# Nanobody design against a Bacteroidota LysR family regulator

The target is a LysR family transcriptional regulator from Bacteroidota.

Target sequence: MGSKLLSEEIKFNYKIWLSTADDKGILGDGKWQILKAIEEHGSLVAATKALGITYRRTWGDLKKIEEMVGFAILDKERGGKDGGKSSLTPEGKRLVEAFDQFHIKMDQHMEAAFIEFRRMVNTRK

Starting nanobody, numbered sequentially along the chain: QVQLQESGGGLVQAGSSLRLACAATGSTSNISVMGWYRQAPGKQRGMVAIISKSGSTLYADSVKGRFTISRDNAKNTVYLQMNSLKPEDTATYYCHATDYKYRYGGYDRERYWGQGTQVTVSS

The two are predicted to dock like this:
């Protein structure tokens, strides 16, 4: 075995996002994590509190996503009136689950690709 | 920082079962994906099974129907139930975890590996 140029301490990173054909961003890693937090915590306000992000900006961003994908992701308020009790629609849950599977599959492929990249760099010859 | 500790490996006969466990400790609040990779001598490390916090799973074709991944989110522990073991399952099994940390401008992925546990399946 030759010496290793890339140590095991070196990690790689990447980002995933969906965009329109003219490169307007729709949904990426950040919004995906927010939607998962809404599902986990039961409401937008609880999710933004748990993540330490601002409610108003997040709500606005999610509404823009709804406009771009053409379906509601957040339920309308059903009874509470503090504005932050919205939860995911069935369509929103499906989107989160599908994007979750997309991320899992991409993580596997990216790990496989990085393992090969490290091998190629660390191989003398 | 996250530390991963595997357990449950060993030497077994073909057809036997083993259960691996991997516990995550440290700053574990946002571990979104956990799972298992394996590496046999002379081969590259490959995915065996992974599971998200919400329970979504992905398996390598070679282990479908025989292996089951599960996760205890409260303990930040992932398990791999390995049934009907074959000699070709012999490998070092590595725990893997992906943590998503929020920063302004998005989430960064941090990925962690355990030191590995040996599984040897004799014919």
């Amino acid at each position: 075995m030759g010496s290793k140029l890339l140590s095991e301490e070196i990690k790689f990173n990447y980002k995933i996002w969906l965009s329109t054909a003219d490169d307007k961003g729709i949904l990426g890693d950040g919004k995906w994590q927010i939607l998962k937090a809404i599902e986990e915590h039961g409401s937008l306000v609880a999710a933004t509190k748990a993540l330490g992000i601002t409610y108003r900006r997040t709500w606005g961003d999610l509404k823009k996503i709804e406009e771009m994908v053409g379906f509601a992701i957040l339920d309308k308020e059903r009874g509470g009136k503090d504005g932050g009790k919205s939860s995911l629609t069935p369509e929103g849950k499906r989107l989160v689950e599908a994007f979750d599977q997309f991320h899992i599959k991409m993580d596997q492929h990216m790990e496989a690709a990085f393992i090969e990249f490290r091998r190629m760099v660390n191989t003398r010859k | 920082q996250v530390q991963l500790q595997e357990s449950g490996g060993g030497l077994v006969q073909a057809g036997s079962s083993l259960r691996l466990a991997c516990a995550a400790t440290g700053s574990t609040s946002n571990i979104s994906v956990m799972g298992w990779y394996r590496q046999a001598p002379g081969k590259q490390r490959g995915m065996v099974a992974i599971i998200s916090k919400s329970g979504s799973t992905l398996y390598a074709d070679s282990v479908k129907g025989r292996f089951t991944i599960s996760r205890d989110n409260a303990k930040n522990t992932v398990y791999l139930q390995m049934n009907s073991l074959k000699p070709e399952d012999t490998a070092t099994y590595y725990c893997h975890a992906t943590d998503y940390k929020y920063r302004y401008g998005g989430y960064d992925r941090e990925r962690y590996w355990g030191q590995g546990t040996q599984v040897t399946v004799s014919s």

All structures and binding effects described here are computed, not measured.

Step 1. The S56W, L58Y, Y102M variant is predicted to bind less tightly than the starting design, which remains the reference. In the starting binder, CDR2's S56 hydrogen-bonds to target D100 and L58 lies against target I104, K105 and Q108, while CDR3's Y102 touches target I53. The variant cannot be placed reliably; the new aromatic rings may crowd the target helix.

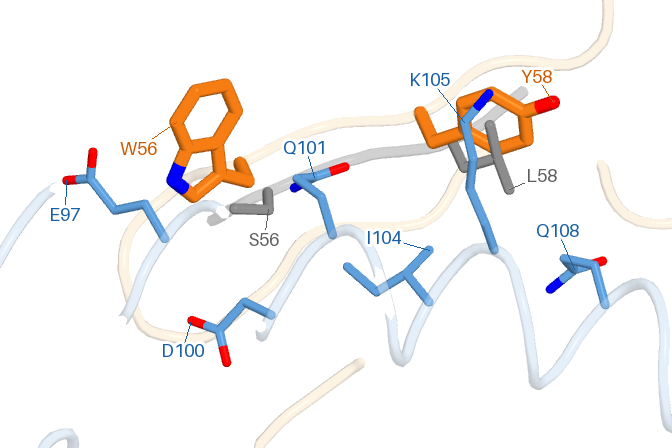
S56W and L58Y near target D100, I104, K105 and Q108, with old side chains gray, new ones orange and target residues blue. These views use one predicted model apiece and draw its polar contacts as dashes; the discussion ignores those that don't recur across predictions.

Step 2. Modeling suggests that with V33T and R111D the binder loses affinity, so neither is kept. Binder V33 only grazes the target, whereas R111 hydrogen-bonds to target K11 and F12 and forms a salt bridge with target E111. No dependable structure emerges, but an aspartate here would plausibly repel that glutamate.

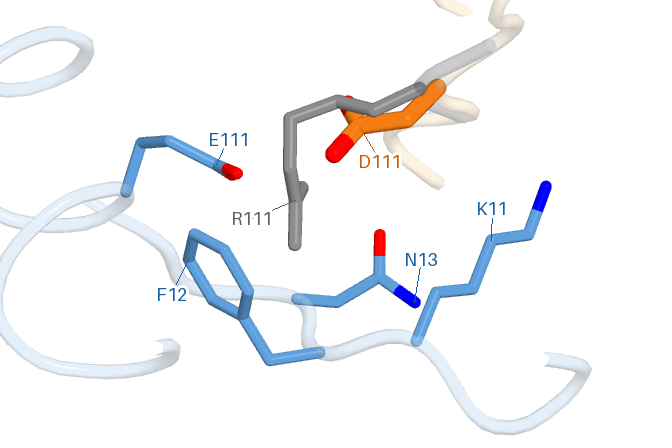
R111D beside target K11, F12 and E111.

Step 3. For S52L with Y107R, the predicted outcome is a loss of affinity, and the reference stands. Binder S52 hydrogen-bonds to target D100, and Y107 rests on target G30 and Q33. Leucine cannot supply that bond and may be too bulky, though the variant's placement is too uncertain to tell.

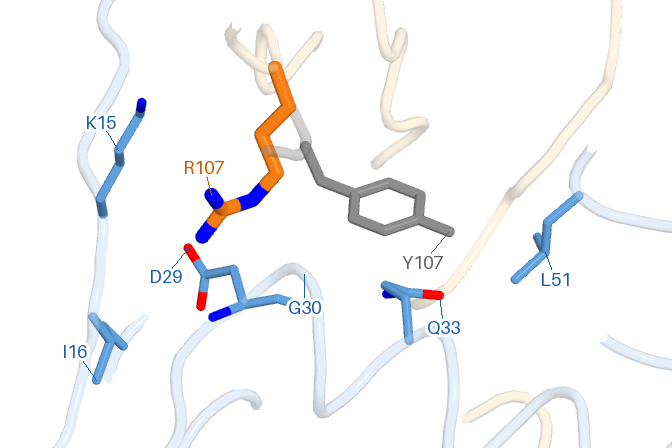
Y107R, overlaid on the reference pose, near target D29, G30 and Q33.

Step 4. The binder is altered by L58F, H96R and R109V. Its modeled grip loosens, and the mutations are dropped. In the reference, H96 contacts target E111, while R109 pairs with target D29 and hydrogen-bonds to target H103 and the Y14 backbone. Valine lacks the reach and charge for this, a possible cause that the unresolved complex cannot confirm.

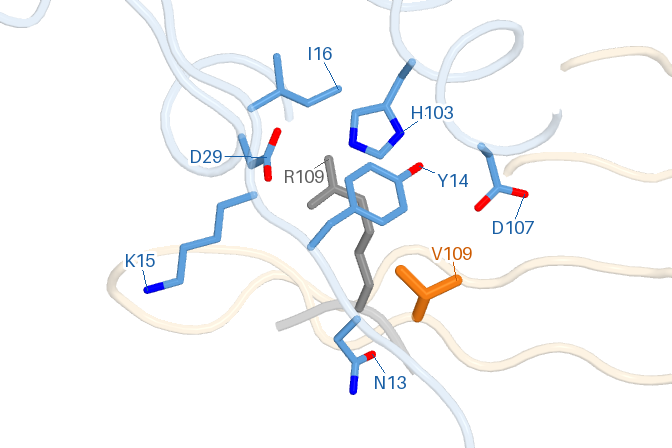
R109V among target Y14, D29 and H103.

Step 5. For S54P, Y102L and R111Y, the model expects binding to fall, leaving the reference unchanged. Binder S54 sits at the edge of target D100, and Y102 meets target I53. The new contacts are uncertain, but a neutral tyrosine cannot replace the salt bridge from binder R111 to target E111.

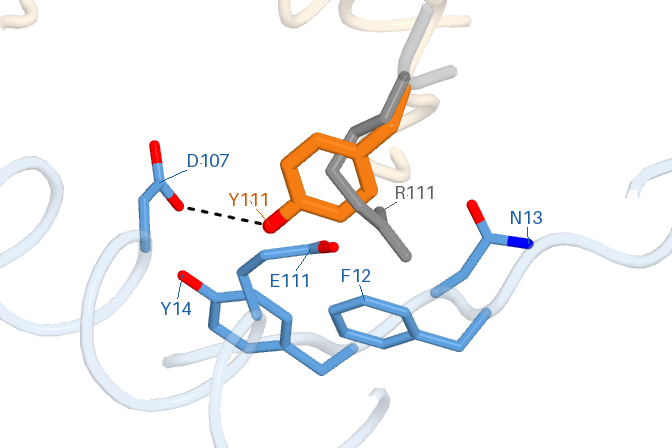
R111Y near target F12, D107 and E111.

Step 6. The likely effect of S52N, H96M and G105T is weaker predicted binding, so the reference stays. Binder G105 has no lasting contact, while S52 meets target D100 and I104, and H96 meets target E111. The variant finds no clear binding mode. Asparagine can still hydrogen-bond, so any cost at position 52 may come from its size.

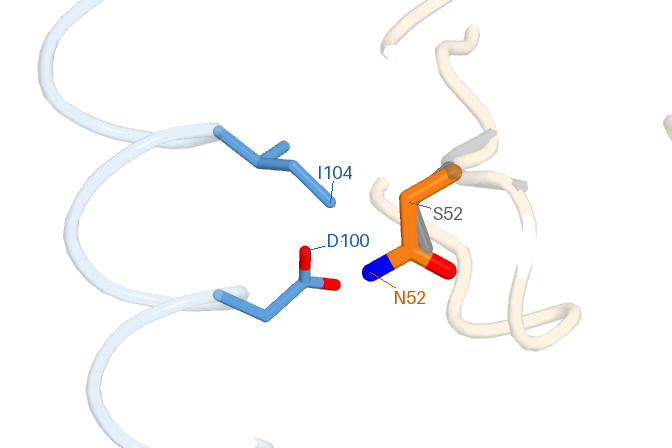
S52N, overlaid on the reference pose, beside target D100 and I104.

Step 7. The S32D, S54R, T57I variant is predicted to bind more tightly and becomes the reference. The original residues only brush the target. Now binder D32 forms a salt bridge with target K36, and R54 stretches across target V96, E97 and D100 to pair with E39, while binder I57 makes little contact. The new charge pairs probably outweigh some lost CDR2 packing and the closeness of D32 to the like-charged target D100.

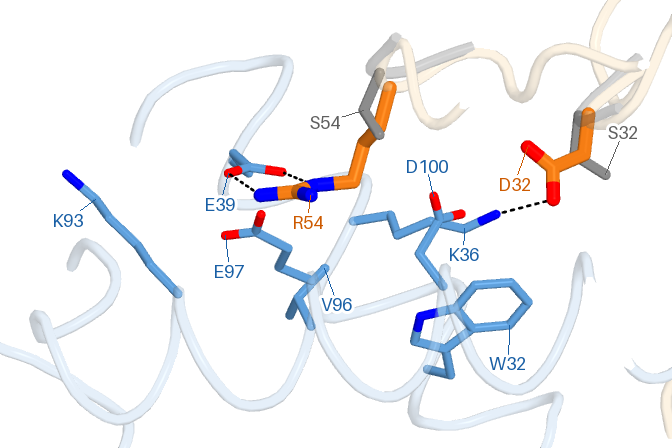
S54R and S32D near target K36, E39, E97 and D100.

Step 8. Modeling suggests that with S56P and Y107L the binder gains a great deal of affinity, and both are carried forward. Binder P56 gives up serine's hydrogen bonds to target D100 and Q101 but stays against I104. Where Y107 touched target G30, L107 fits against target D29, W32 and Q33. Elsewhere, binder R54 pairs with target D100 and binder Y100 bonds to target D107, although the binder's D32 salt bridge and S52 hydrogen bond lapse. Better nonpolar packing and a stiffer CDR2 could both contribute.

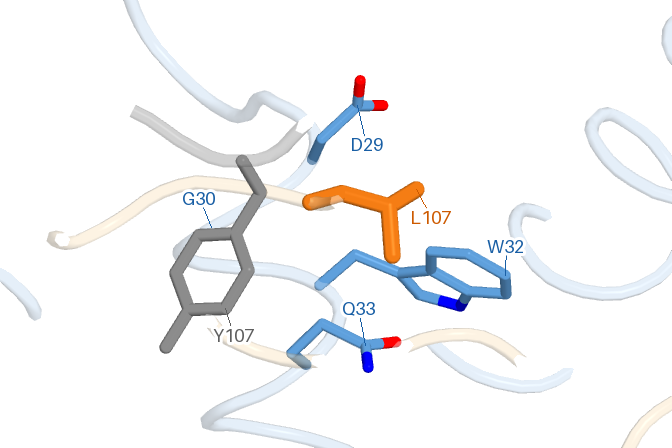
Y107L beside target D29, G30, W32 and Q33.

Step 9. For N30G, T98V and D108I, the predicted outcome is a gain of affinity, making this the reference. Binder positions 30 and 98 have no stable contact before or after, and I108 only skims target K11 and N13, so direct contacts do not explain the gain. Elsewhere, the binder's D32 salt bridge and S52 hydrogen bond return, framework Y37 trades contact with target E111 for a bond to target Q108, and R54 loses target E39.

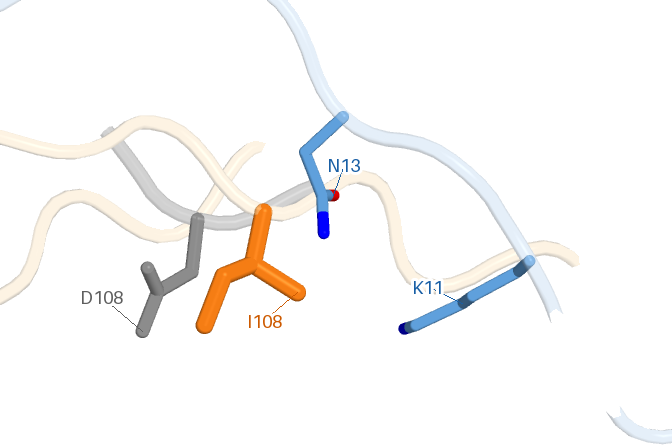
D108I near target K11 and N13.

Step 10. The binder is altered by L58Y, R109L and R111N. Its modeled grip loosens sharply, and the reference is retained. There, binder R109 lies along target Y14 and pairs with target D107, while R111 pairs with target E111. The variant has no trustworthy placement. Removing the positive charges facing these acids is a plausible cause, though L58Y may share the blame.

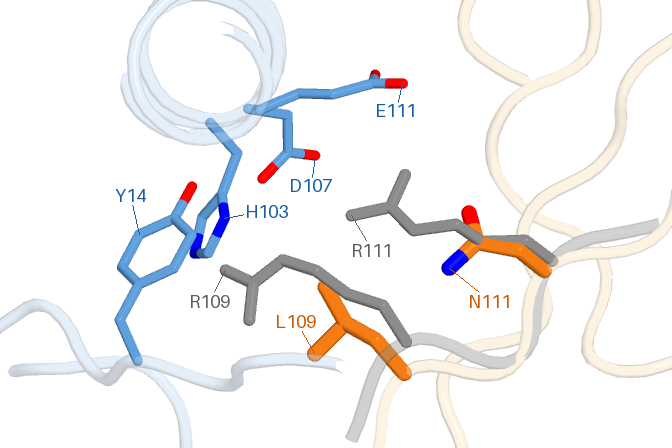
R109L and R111N near target Y14, D107 and E111.

Step 11. For I57T and L58N, the model expects binding to fall steeply, and neither is adopted. Binder position 57 loses its backbone hydrogen bond to target Q101. N58 bonds to that glutamine instead, but abandons leucine's packing against target I104 and K105, and binder Y37 and S52 lose their hydrogen bonds. A polar contact appears to be a poor exchange for covering this nonpolar patch.

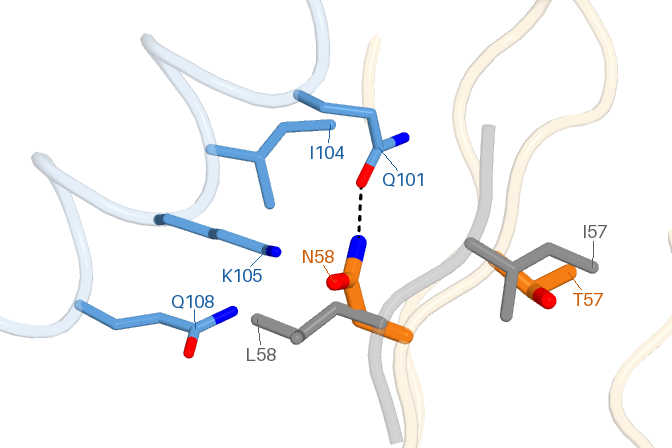
L58N and I57T beside target Q101, I104 and K105.

Step 12. The likely effect of I50P, L58W and Y102F is much weaker predicted binding, so the reference holds. Each new residue touches less: P50 loses target Q108, W58 loses target I104, and F102 loses target Q33. Binder R111 gains a salt bridge with target D107, but the binder's Y37 and S52 hydrogen bonds disappear. Proline may also distort the strand leading into CDR2.

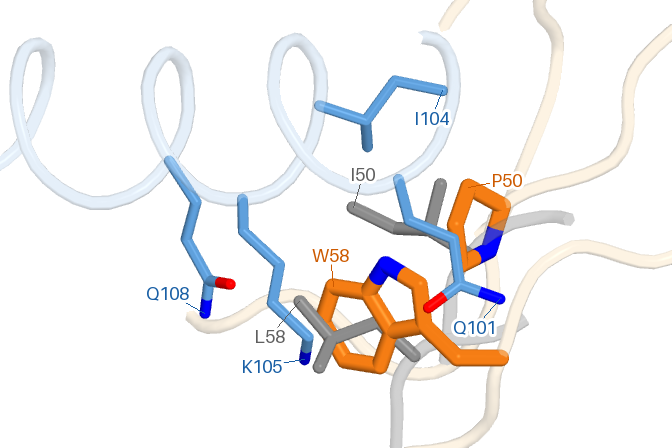
L58W and I50P near target I104, K105 and Q108.

Step 13. The S52R, L58K, I108K variant is predicted to bind far less tightly and is discarded. In the reference, S52 sits snugly against target D100, L58 covers target I104, and binder I108 is peripheral. No convincing complex results. Although arginine complements the aspartate's charge, it may not fit, and lysine probably suits the nonpolar patch poorly.

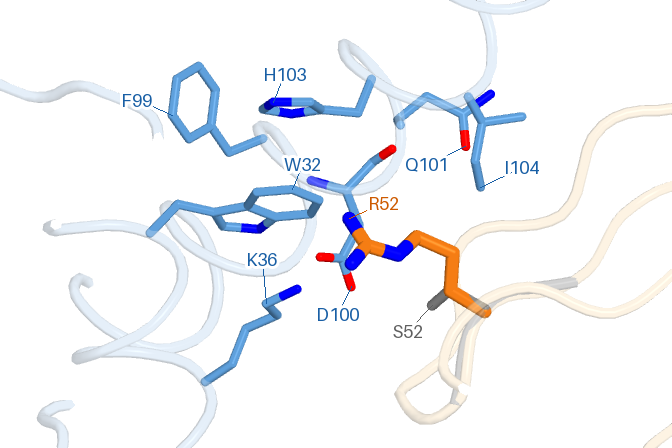
S52R, overlaid on the reference pose, among target W32, K36, D100 and I104.

Step 14. Modeling suggests that with R54S, P56A and I57K the binder loses affinity, and the reference is kept. Binder S54 offers target D100 a hydrogen bond in place of a salt bridge, and A56 keeps contact with target D100 but loses E97. Binder K57 preserves the backbone bond to target Q101, so the loss more plausibly arises at positions 54 and 56.

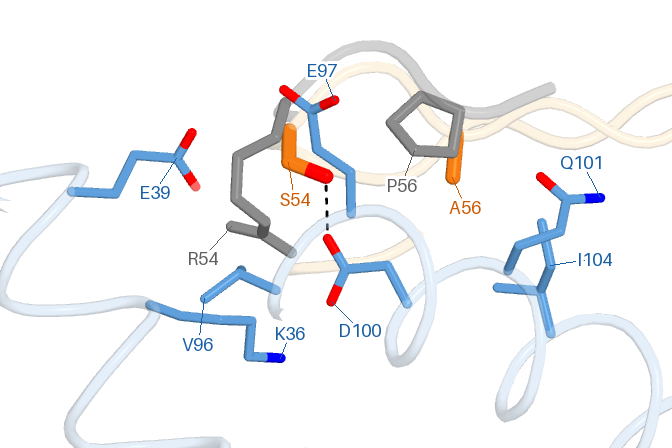
R54S and P56A near target K36, E97 and D100.

Step 15. For L58I, Y100P and R111S, the predicted outcome is a large loss of affinity, and none is kept. Binder Y100 leans on target W32 and hydrogen-bonds to target D107 and, through its backbone, to target Q33. Proline lacks both the phenol group and the backbone NH, and S111 cannot form a salt bridge with target E111. The variant's geometry is unresolved, and the cost of the milder L58I cannot be separated out.

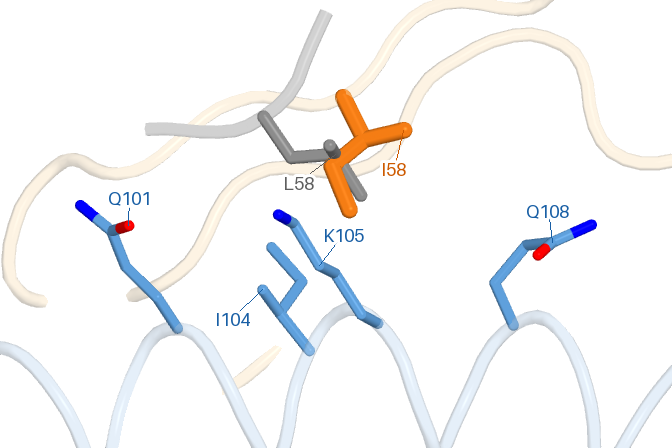
L58I beside target I104, K105 and Q108.

The best design comes from step 9 and is predicted to bind far better than the start, with moderate confidence in its modeled interface. It carries N30G, S32D, S54R, P56 in place of serine, T57I, T98V, Y107L and D108I.

Final sequence: QVQLQESGGGLVQAGSSLRLACAATGSTSGIDVMGWYRQAPGKQRGMVAIISKRGPILYADSVKGRFTISRDNAKNTVYLQMNSLKPEDTATYYCHAVDYKYRYGGLIRERYWGQGTQVTVSS

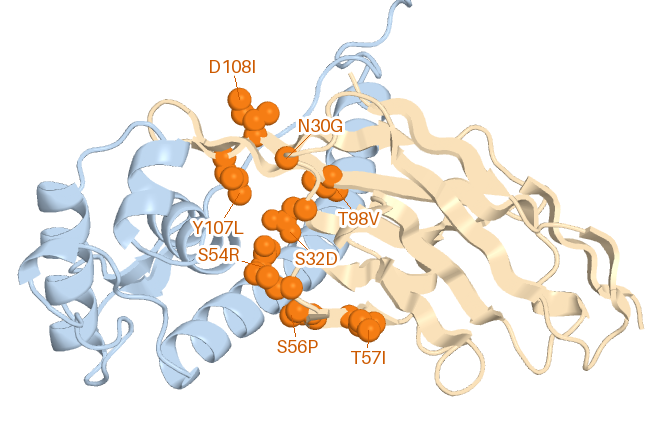
The final complex, with the target pale blue, the binder pale orange and side chains that differ from the start as orange spheres.

The predictions favor a binder that combines close packing with matched charges along the target helix running from V96 to E111. Because mutations always come in groups, each positional preference is an inference. Aliphatic binder residues V33, I50 and L58 cover the area around target I104, while a small S52 and a rigid P56 sit against target D100. Arginines at binder positions 54, 109 and 111 meet target D100, D107 and E111, respectively.

On the neighboring target helix, the favored design pairs binder D32 with target K36 and binder K53 with target E40. In CDR3, aromatic Y100 and Y102 and aliphatic L107 cover the target stretch from D29 to Q33.

The predictions argue against enlarging binder S52, removing the charge of R109 or R111, replacing L58 with an aromatic or polar residue, and putting proline at positions 50 or 100.